# Mutational analysis of a minibinder against a Serratia AraC-type protein

The target was an AraC-type arabinose-binding/dimerisation domain-containing protein from Serratia, possibly represented by a single domain. The site combined a methionine-rich strand surface with helical segments and loops.

Target sequence: MKLHSERLLHAKKHLTPWHQHQQGQVYLLSHGMMMLETAGQQWAMTAGNLGWLPPHCPHQALACGKVIGWILYLPEACCNTLAATPRLTAANALSSALVERIAQFSAPLDMAQQRLVEVLLDEMRSEEAEPLQLPLPQDARLLKIAYGLLNDPANDRQQGEWAAWAGLSPAPLADALCRKPV

Starting minibinder, 69 residues: MILAIAPDDDDTATVAYRFRDLFVFARYRLDDDDLRPDEVLIYYRDDDGRARVFETDGPVSDEFLRRFL

Structure prediction before any mutation:
Amino acid sequence: MKLHSERLLHAKKHLTPWHQHQQGQVYLLSHGMMMLETAGQQWAMTAGNLGWLPPHCPHQALACGKVIGWILYLPEACCNTLAATPRLTAANALSSALVERIAQFSAPLDMAQQRLVEVLLDEMRSEEAEPLQLPLPQDARLLKIAYGLLNDPANDRQQGEWAAWAGLSPAPLADALCRKPV
Amino acid sequence: MILAIAPDDDDTATVAYRFRDLFVFARYRLDDDDLRPDEVLIYYRDDDGRARVFETDGPVSDEFLRRFL
Repeated sequence: MKLHSERLLHAKKHLTPWHQHQQGQVYLLSHGMMMLETAGQQWAMTAGNLGWLPPHCPHQALACGKVIGWILYLPEACCNTLAATPRLTAANALSSALVERIAQFSAPLDMAQQRLVEVLLDEMRSEEAEPLQLPLPQDARLLKIAYGLLNDPANDRQQGEWAAWAGLSPAPLADALCRKPV
Repeated sequence: MILAIAPDDDDTATVAYRFRDLFVFARYRLDDDDLRPDEVLIYYRDDDGRARVFETDGPVSDEFLRRFL
């Protein structure tokens, strides 16, 4: 199996040009945020996200600042049972550990290493049925930003779409003030 | 539409959101109660369809964003 990997490292903003390749591509971010664009769709990837690009998928990426992570390049033959379209999911503890472990492998892989790759593929297949909606951050400081943006009266973005994504209902400003502690 | 919120540094966080066809990154200070971004990146396509990034060091209005559509 001719699998290889790269460290995903950007110290500052970086626009990767539009390109494609034969290999399927798995992204795991451990720090930062980036945009990933394919034909017809754009995603925001953050730390703890697992990104999937099928073989031959044209794509472009923008790191908004410092980014740390891994990229796995899977041979096309390994990808036949994976999603035919790009996916973004939350990495769980198992898939994160597998990506980081597999990223240290050197070809050719022995049988134990190949089994770990197959387990990663199994995890990725189980996530294909429905992409999970990304949850709200649990950090209170990040939630303050999210609620402030949702409740900004100068913002003419559709608040219902923001609340649906975030799992929040838009609250009236008066109601929100009545709930705040002294 | 907010797509993601994540920390950058110990004292900043970035919001990714969509405004119509634009993809926007806005960086906020976590210790600032004014909720004003100190950096905004706008990912857009120019008249030739090429991907471009516009960077500014303060808040942008929705009216300003429409200039990139």

All structures and outcomes were computed, and none was checked by experiment. Each variant was built on, and compared with, the best design so far (the incumbent). Mutations were always in the binder, and the residues named as its contact partners belong to the target.

## 1. Y43->L

Binder Y43, in strand 4, lay against target M35, E37 and L62 and hydrogen-bonded to E37 and Q60. Leucine was expected to hurt greatly. No reliable binding mode emerged, probably because leucine lacks both the ring's reach and the hydroxyl that served these polar partners.

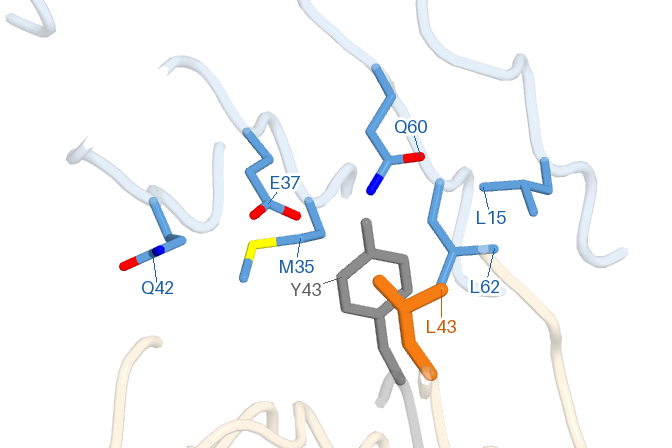
Y43->L near target M35, E37, Q60 and L62, with the old side chain gray, the new one orange and target residues blue. These views use one predicted model apiece and draw its polar contacts as dashes; the description keeps to bonds found in a majority of the models.

## 2. L35->M/R45->K

Loop residue L35 touched target I145 and G148, while R45 in strand 4 formed a salt bridge with E37. Little change was predicted, and the incumbent stayed. The binder shifted, but methionine added target L149 and lysine kept the bridge, suggesting that both preserved the relevant chemistry.

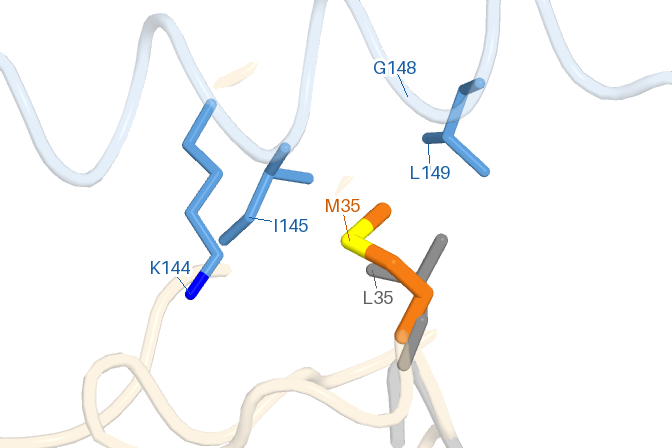
L35->M near target I145, G148 and L149, with the old binder superposed on the new pose.

## 3. A4->W/R45->V

A4, in strand 1, grazed target M33, A44, T46 and W165; R45 paired with E37. Together the mutations were expected to hurt severely, leaving no dependable complex. Tryptophan may have crowded the interface, and valine cannot form a salt bridge, but neither effect was isolated.

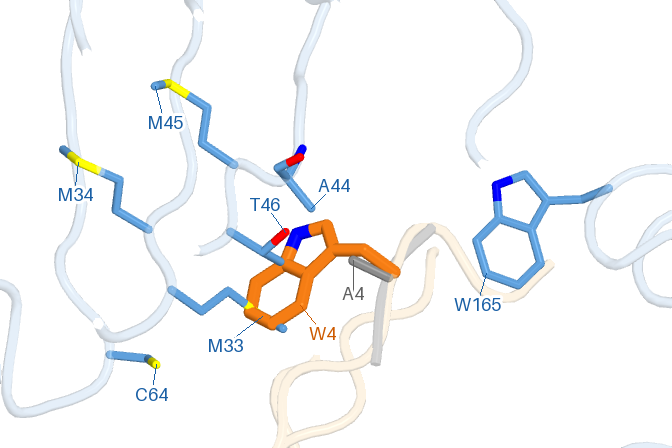
A4->W among target M33, A44, T46 and W165, with the variant superposed on the earlier pose.

## 4. A16->L/F19->Y

In strand 2, A16 rested on target M33, whereas F19 had no stable partner. This pair was expected to hurt. Leucine additionally reached target M35 and A44, and tyrosine brushed D156. However, binder F23 lost target W43 and A44, so the larger leucine may have competed for space.

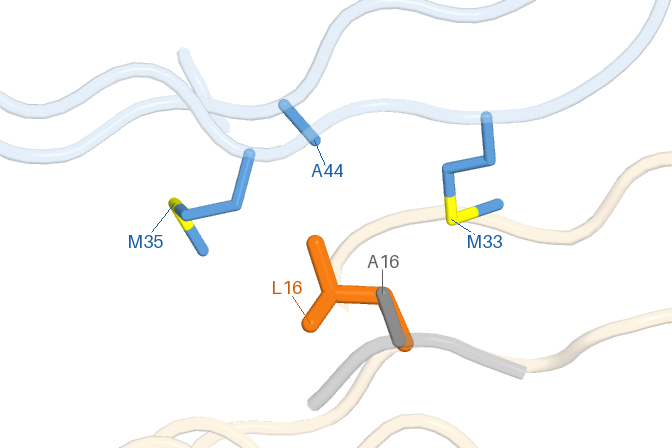
A16->L beside target M33, M35 and A44.

## 5. P7->R/D47->A

P7, in strand 1, lightly touched target L142; loop residue D47 made no lasting contact. The mutations were expected to help, and both entered the incumbent. Arginine lay against target L142 and formed a salt bridge with D139. That pairing may have contributed, although removing the proline or the loop charge could also have mattered.

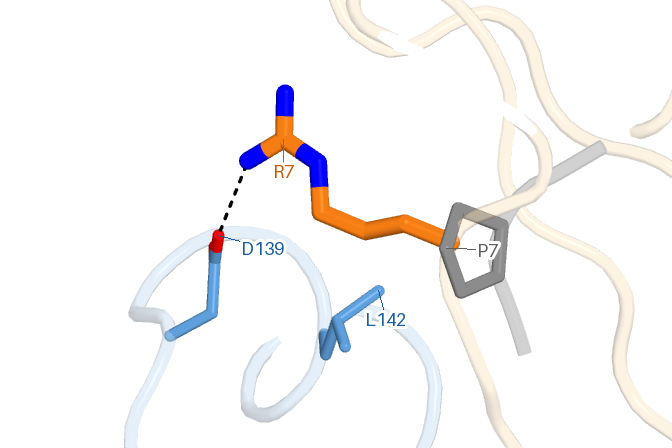
P7->R beside target D139 and L142.

## 6. F25->D

F25, in strand 3, covered target M33, M34, M35, L62 and C64. Aspartate was expected to hurt badly. The binder could not be placed reliably, plausibly because a short, charged side chain is costly to bury on a nonpolar patch.

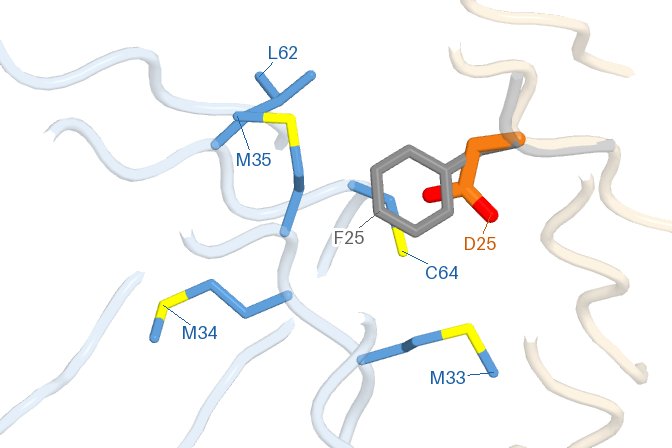
F25->D near target M33, M35, L62 and C64, with the variant superposed on the earlier pose.

## 7. R7->K

Binder R7 paired with target D139 and touched L142. Lysine was expected neither to help nor to hurt, so arginine remained. Both contacts survived, although lysine approached the like-charged target R141. Either basic side chain appeared adequate here.

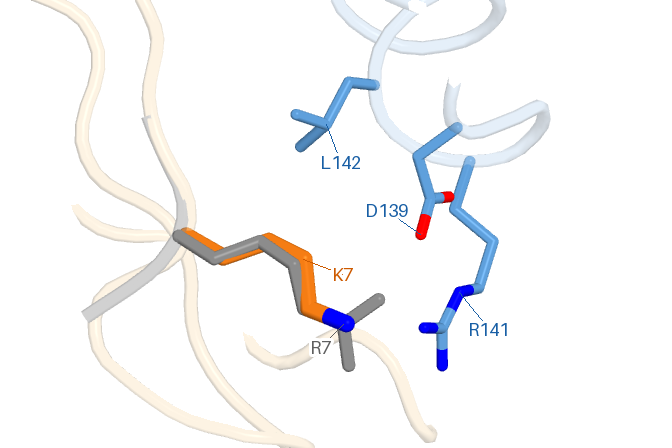
R7->K beside target D139, R141 and L142.

## 8. I5->A/Y43->L

I5, in strand 1, contacted target L142 and I145, while Y43 engaged target L15, M35, E37, Q60 and L62. Shortening both was expected to hurt greatly, and no credible binding mode remained. Y43->L alone had done likewise, leaving the contribution of I5->A unresolved.

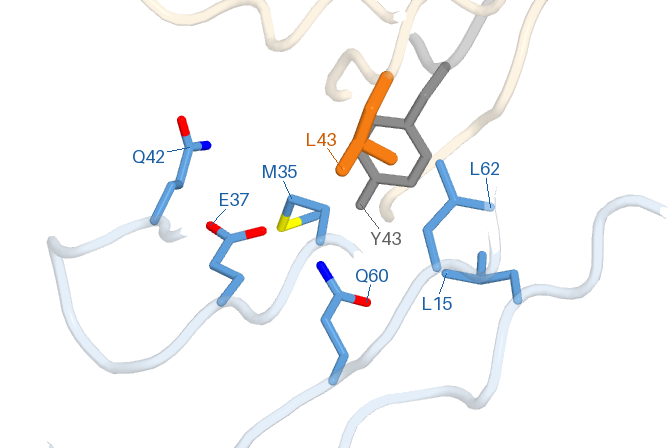
Y43->L among target L15, M35, E37, Q60 and L62.

## 9. F23->E/R45->M

F23, in strand 3, sat on target M35, Q42, W43 and A44, and R45 bridged to E37. The prediction was that these mutations would hurt severely. No trustworthy complex formed; exchanging aromatic packing for a charge, removing the salt bridge, or both could explain this.

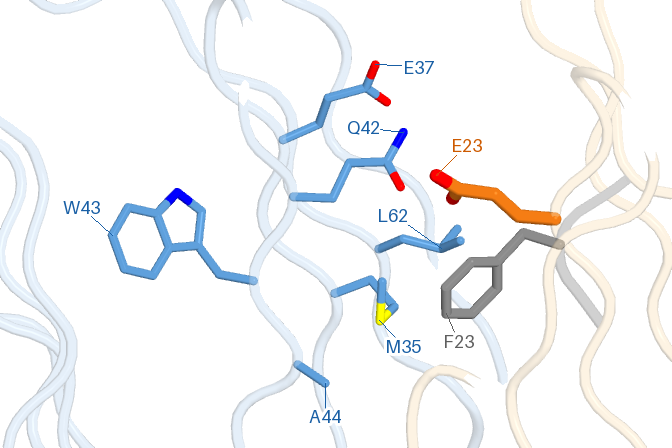
F23->E near target M35, Q42, W43 and A44.

## 10. L41->A/Y43->H

In strand 4, L41 touched target K13 and C64, while Y43 hydrogen-bonded to E37 and Q60. This combination was expected to hurt badly, and the binder's placement became uncertain. Alanine presumably gave up packing, and histidine may have been too short to replace tyrosine, but their effects were not separated.

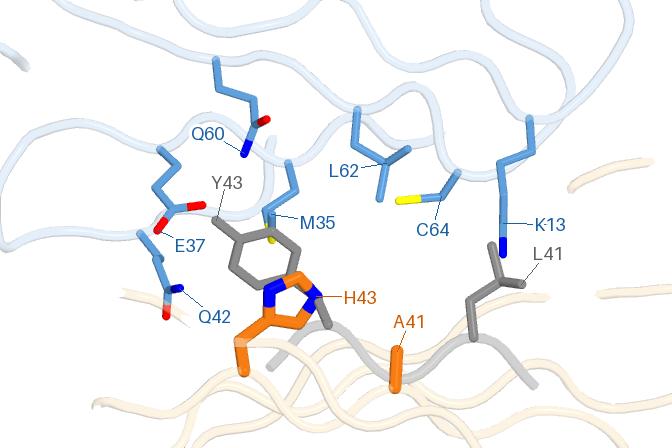
L41->A/Y43->H near target K13, E37, Q60 and C64.

## 11. A51->S

A51, in strand 5, only skimmed target L15 and Q60. Serine was expected to help and was carried forward. Its hydroxyl hydrogen-bonded to target W18 and Q60, probably satisfying polar groups while adding little bulk.

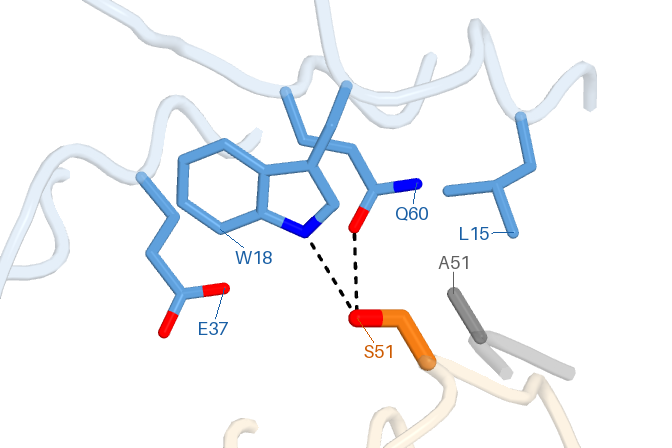
A51->S beside target L15, W18, E37 and Q60.

## 12. D10->S/Y28->F

Loop residue D10 grazed target R141, and Y28 in strand 3 leaned on I145. The mutations were expected to hurt greatly. The binder moved, serine found no stable partner, and phenylalanine touched target I145 and L149. These local contacts did not explain so large a penalty.

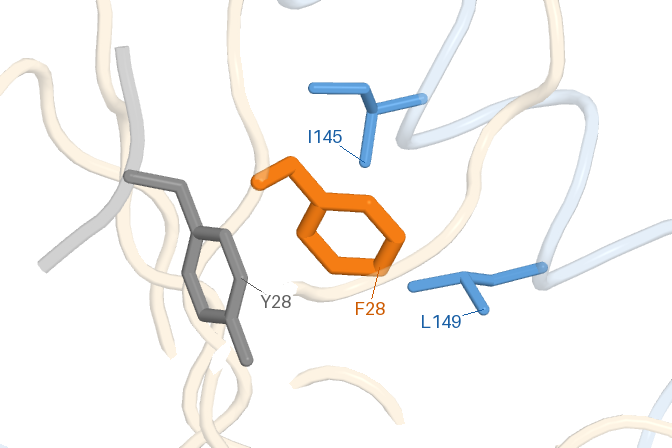
Y28->F beside target I145 and L149.

## 13. V15->L/D21->G

V15, in strand 2, contacted target L149, while loop residue D21 brushed Q42. This pair was expected to help, and the variant became the incumbent. Leucine retained target L149, and glycine made a backbone hydrogen bond to Q42, perhaps through greater loop flexibility. Neither mutation was tested alone. Binder R7 lost its bridge to target D139, which thus appeared dispensable.

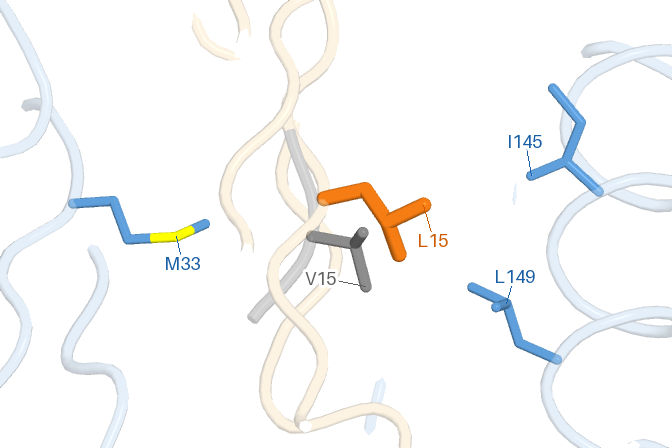
V15->L near target M33, I145 and L149.

## 14. F25->L/E55->D

F25 now rested on target M33 and C64; E55, in strand 5, lay along K13 and formed a salt bridge with it. The smaller residues were expected to hurt severely. In an altered pose, leucine lost target M33, and aspartate kept the bridge without the packing. Reduced reach at either position may have been responsible.

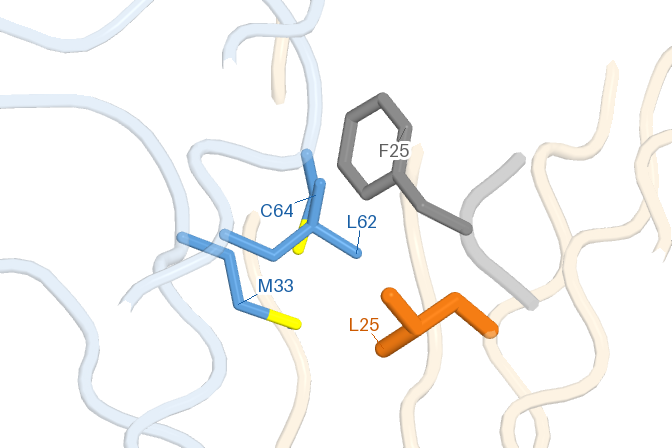
F25->L beside target M33, L62 and C64.

## 15. D8->Q/Y43->L

D8, in strand 1, touched target H31, and Y43 engaged target L15, M35, E37 and Q60. Changing both was expected to hurt badly. The binder shifted, and glutamine hydrogen-bonded to target H31 and the K66 backbone, but leucine retained only M35. Losing tyrosine probably dominated, given its effect alone.

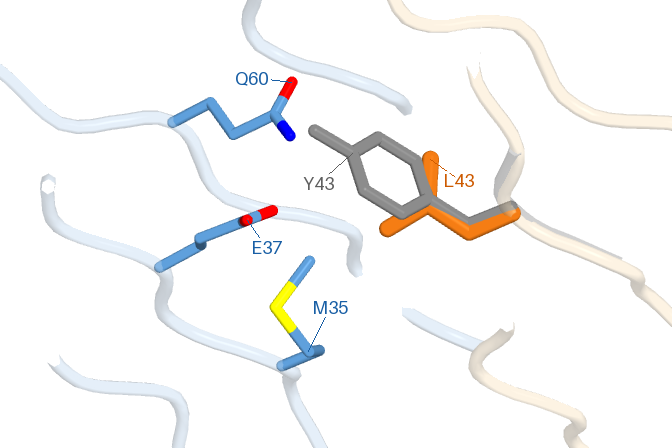
Y43->L near target M35, E37 and Q60, with the old binder superposed on the new pose.

## 16. F23->W/F25->V

F23 contacted target M35, A44 and C64, while F25 covered M33 and C64. These mutations were expected to hurt greatly. Tryptophan hydrogen-bonded to target Q42, but valine missed M33 and the binder was displaced. Extra bulk at one position apparently could not replace a ring at the other, though either mutation could have caused the loss.

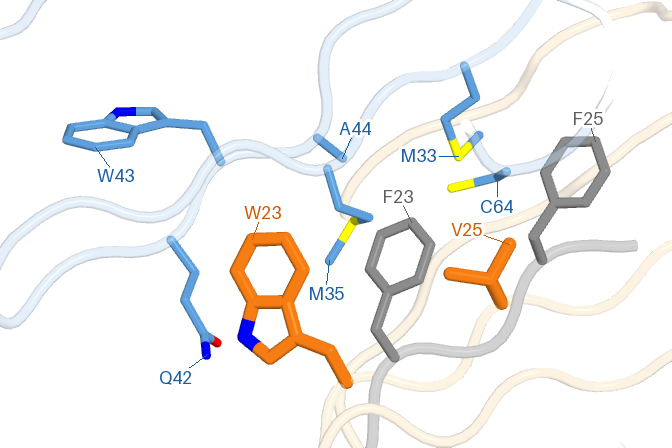
F23->W/F25->V among target M33, M35, Q42, A44 and C64.

## Final design and target preferences

Variant 13 was the best design, carrying P7->R/V15->L/D21->G/D47->A/A51->S. Its interface was modelled with confidence and predicted to be far better than the starting one.

Final sequence: MILAIARDDDDTATLAYRFRGLFVFARYRLDDDDLRPDEVLIYYRDADGRSRVFETDGPVSDEFLRRFL

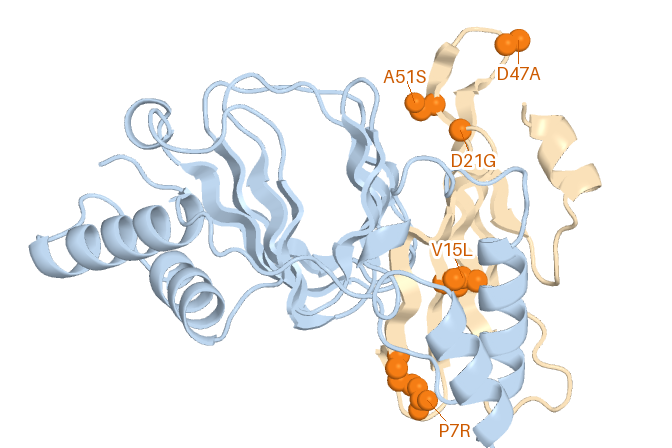
The final complex, with the target pale blue, the binder pale orange and side chains differing from the start as orange spheres.

The predictions favored an aromatic core on the binder: phenylalanines at 23 and 25 over target M33, M35 and C64, and tyrosine at 43 reaching target E37 and Q60. Nearby, they favored a small hydroxyl at binder position 51 for target W18 and Q60. Single mutations supported the choices at 25, 43 and 51 most directly.

Around this core, the preferred models kept a positive charge at binder position 45 opposite target E37, and binder L41 and E55 against target K13. Binder I2, L15, Y17, Y28 and L35 supplied nonpolar packing on the target's helical surface. Binder position 7 accepted arginine or lysine, and glycine at 21 was favored together with leucine at 15.

The predictions disfavored shrinking or charging the core aromatics, even when new hydrogen bonds appeared elsewhere. On the weaker evidence of paired mutations, they also disfavored bulk at binder positions 4 and 16, a neutral residue at 45, and the D10->S/Y28->F combination.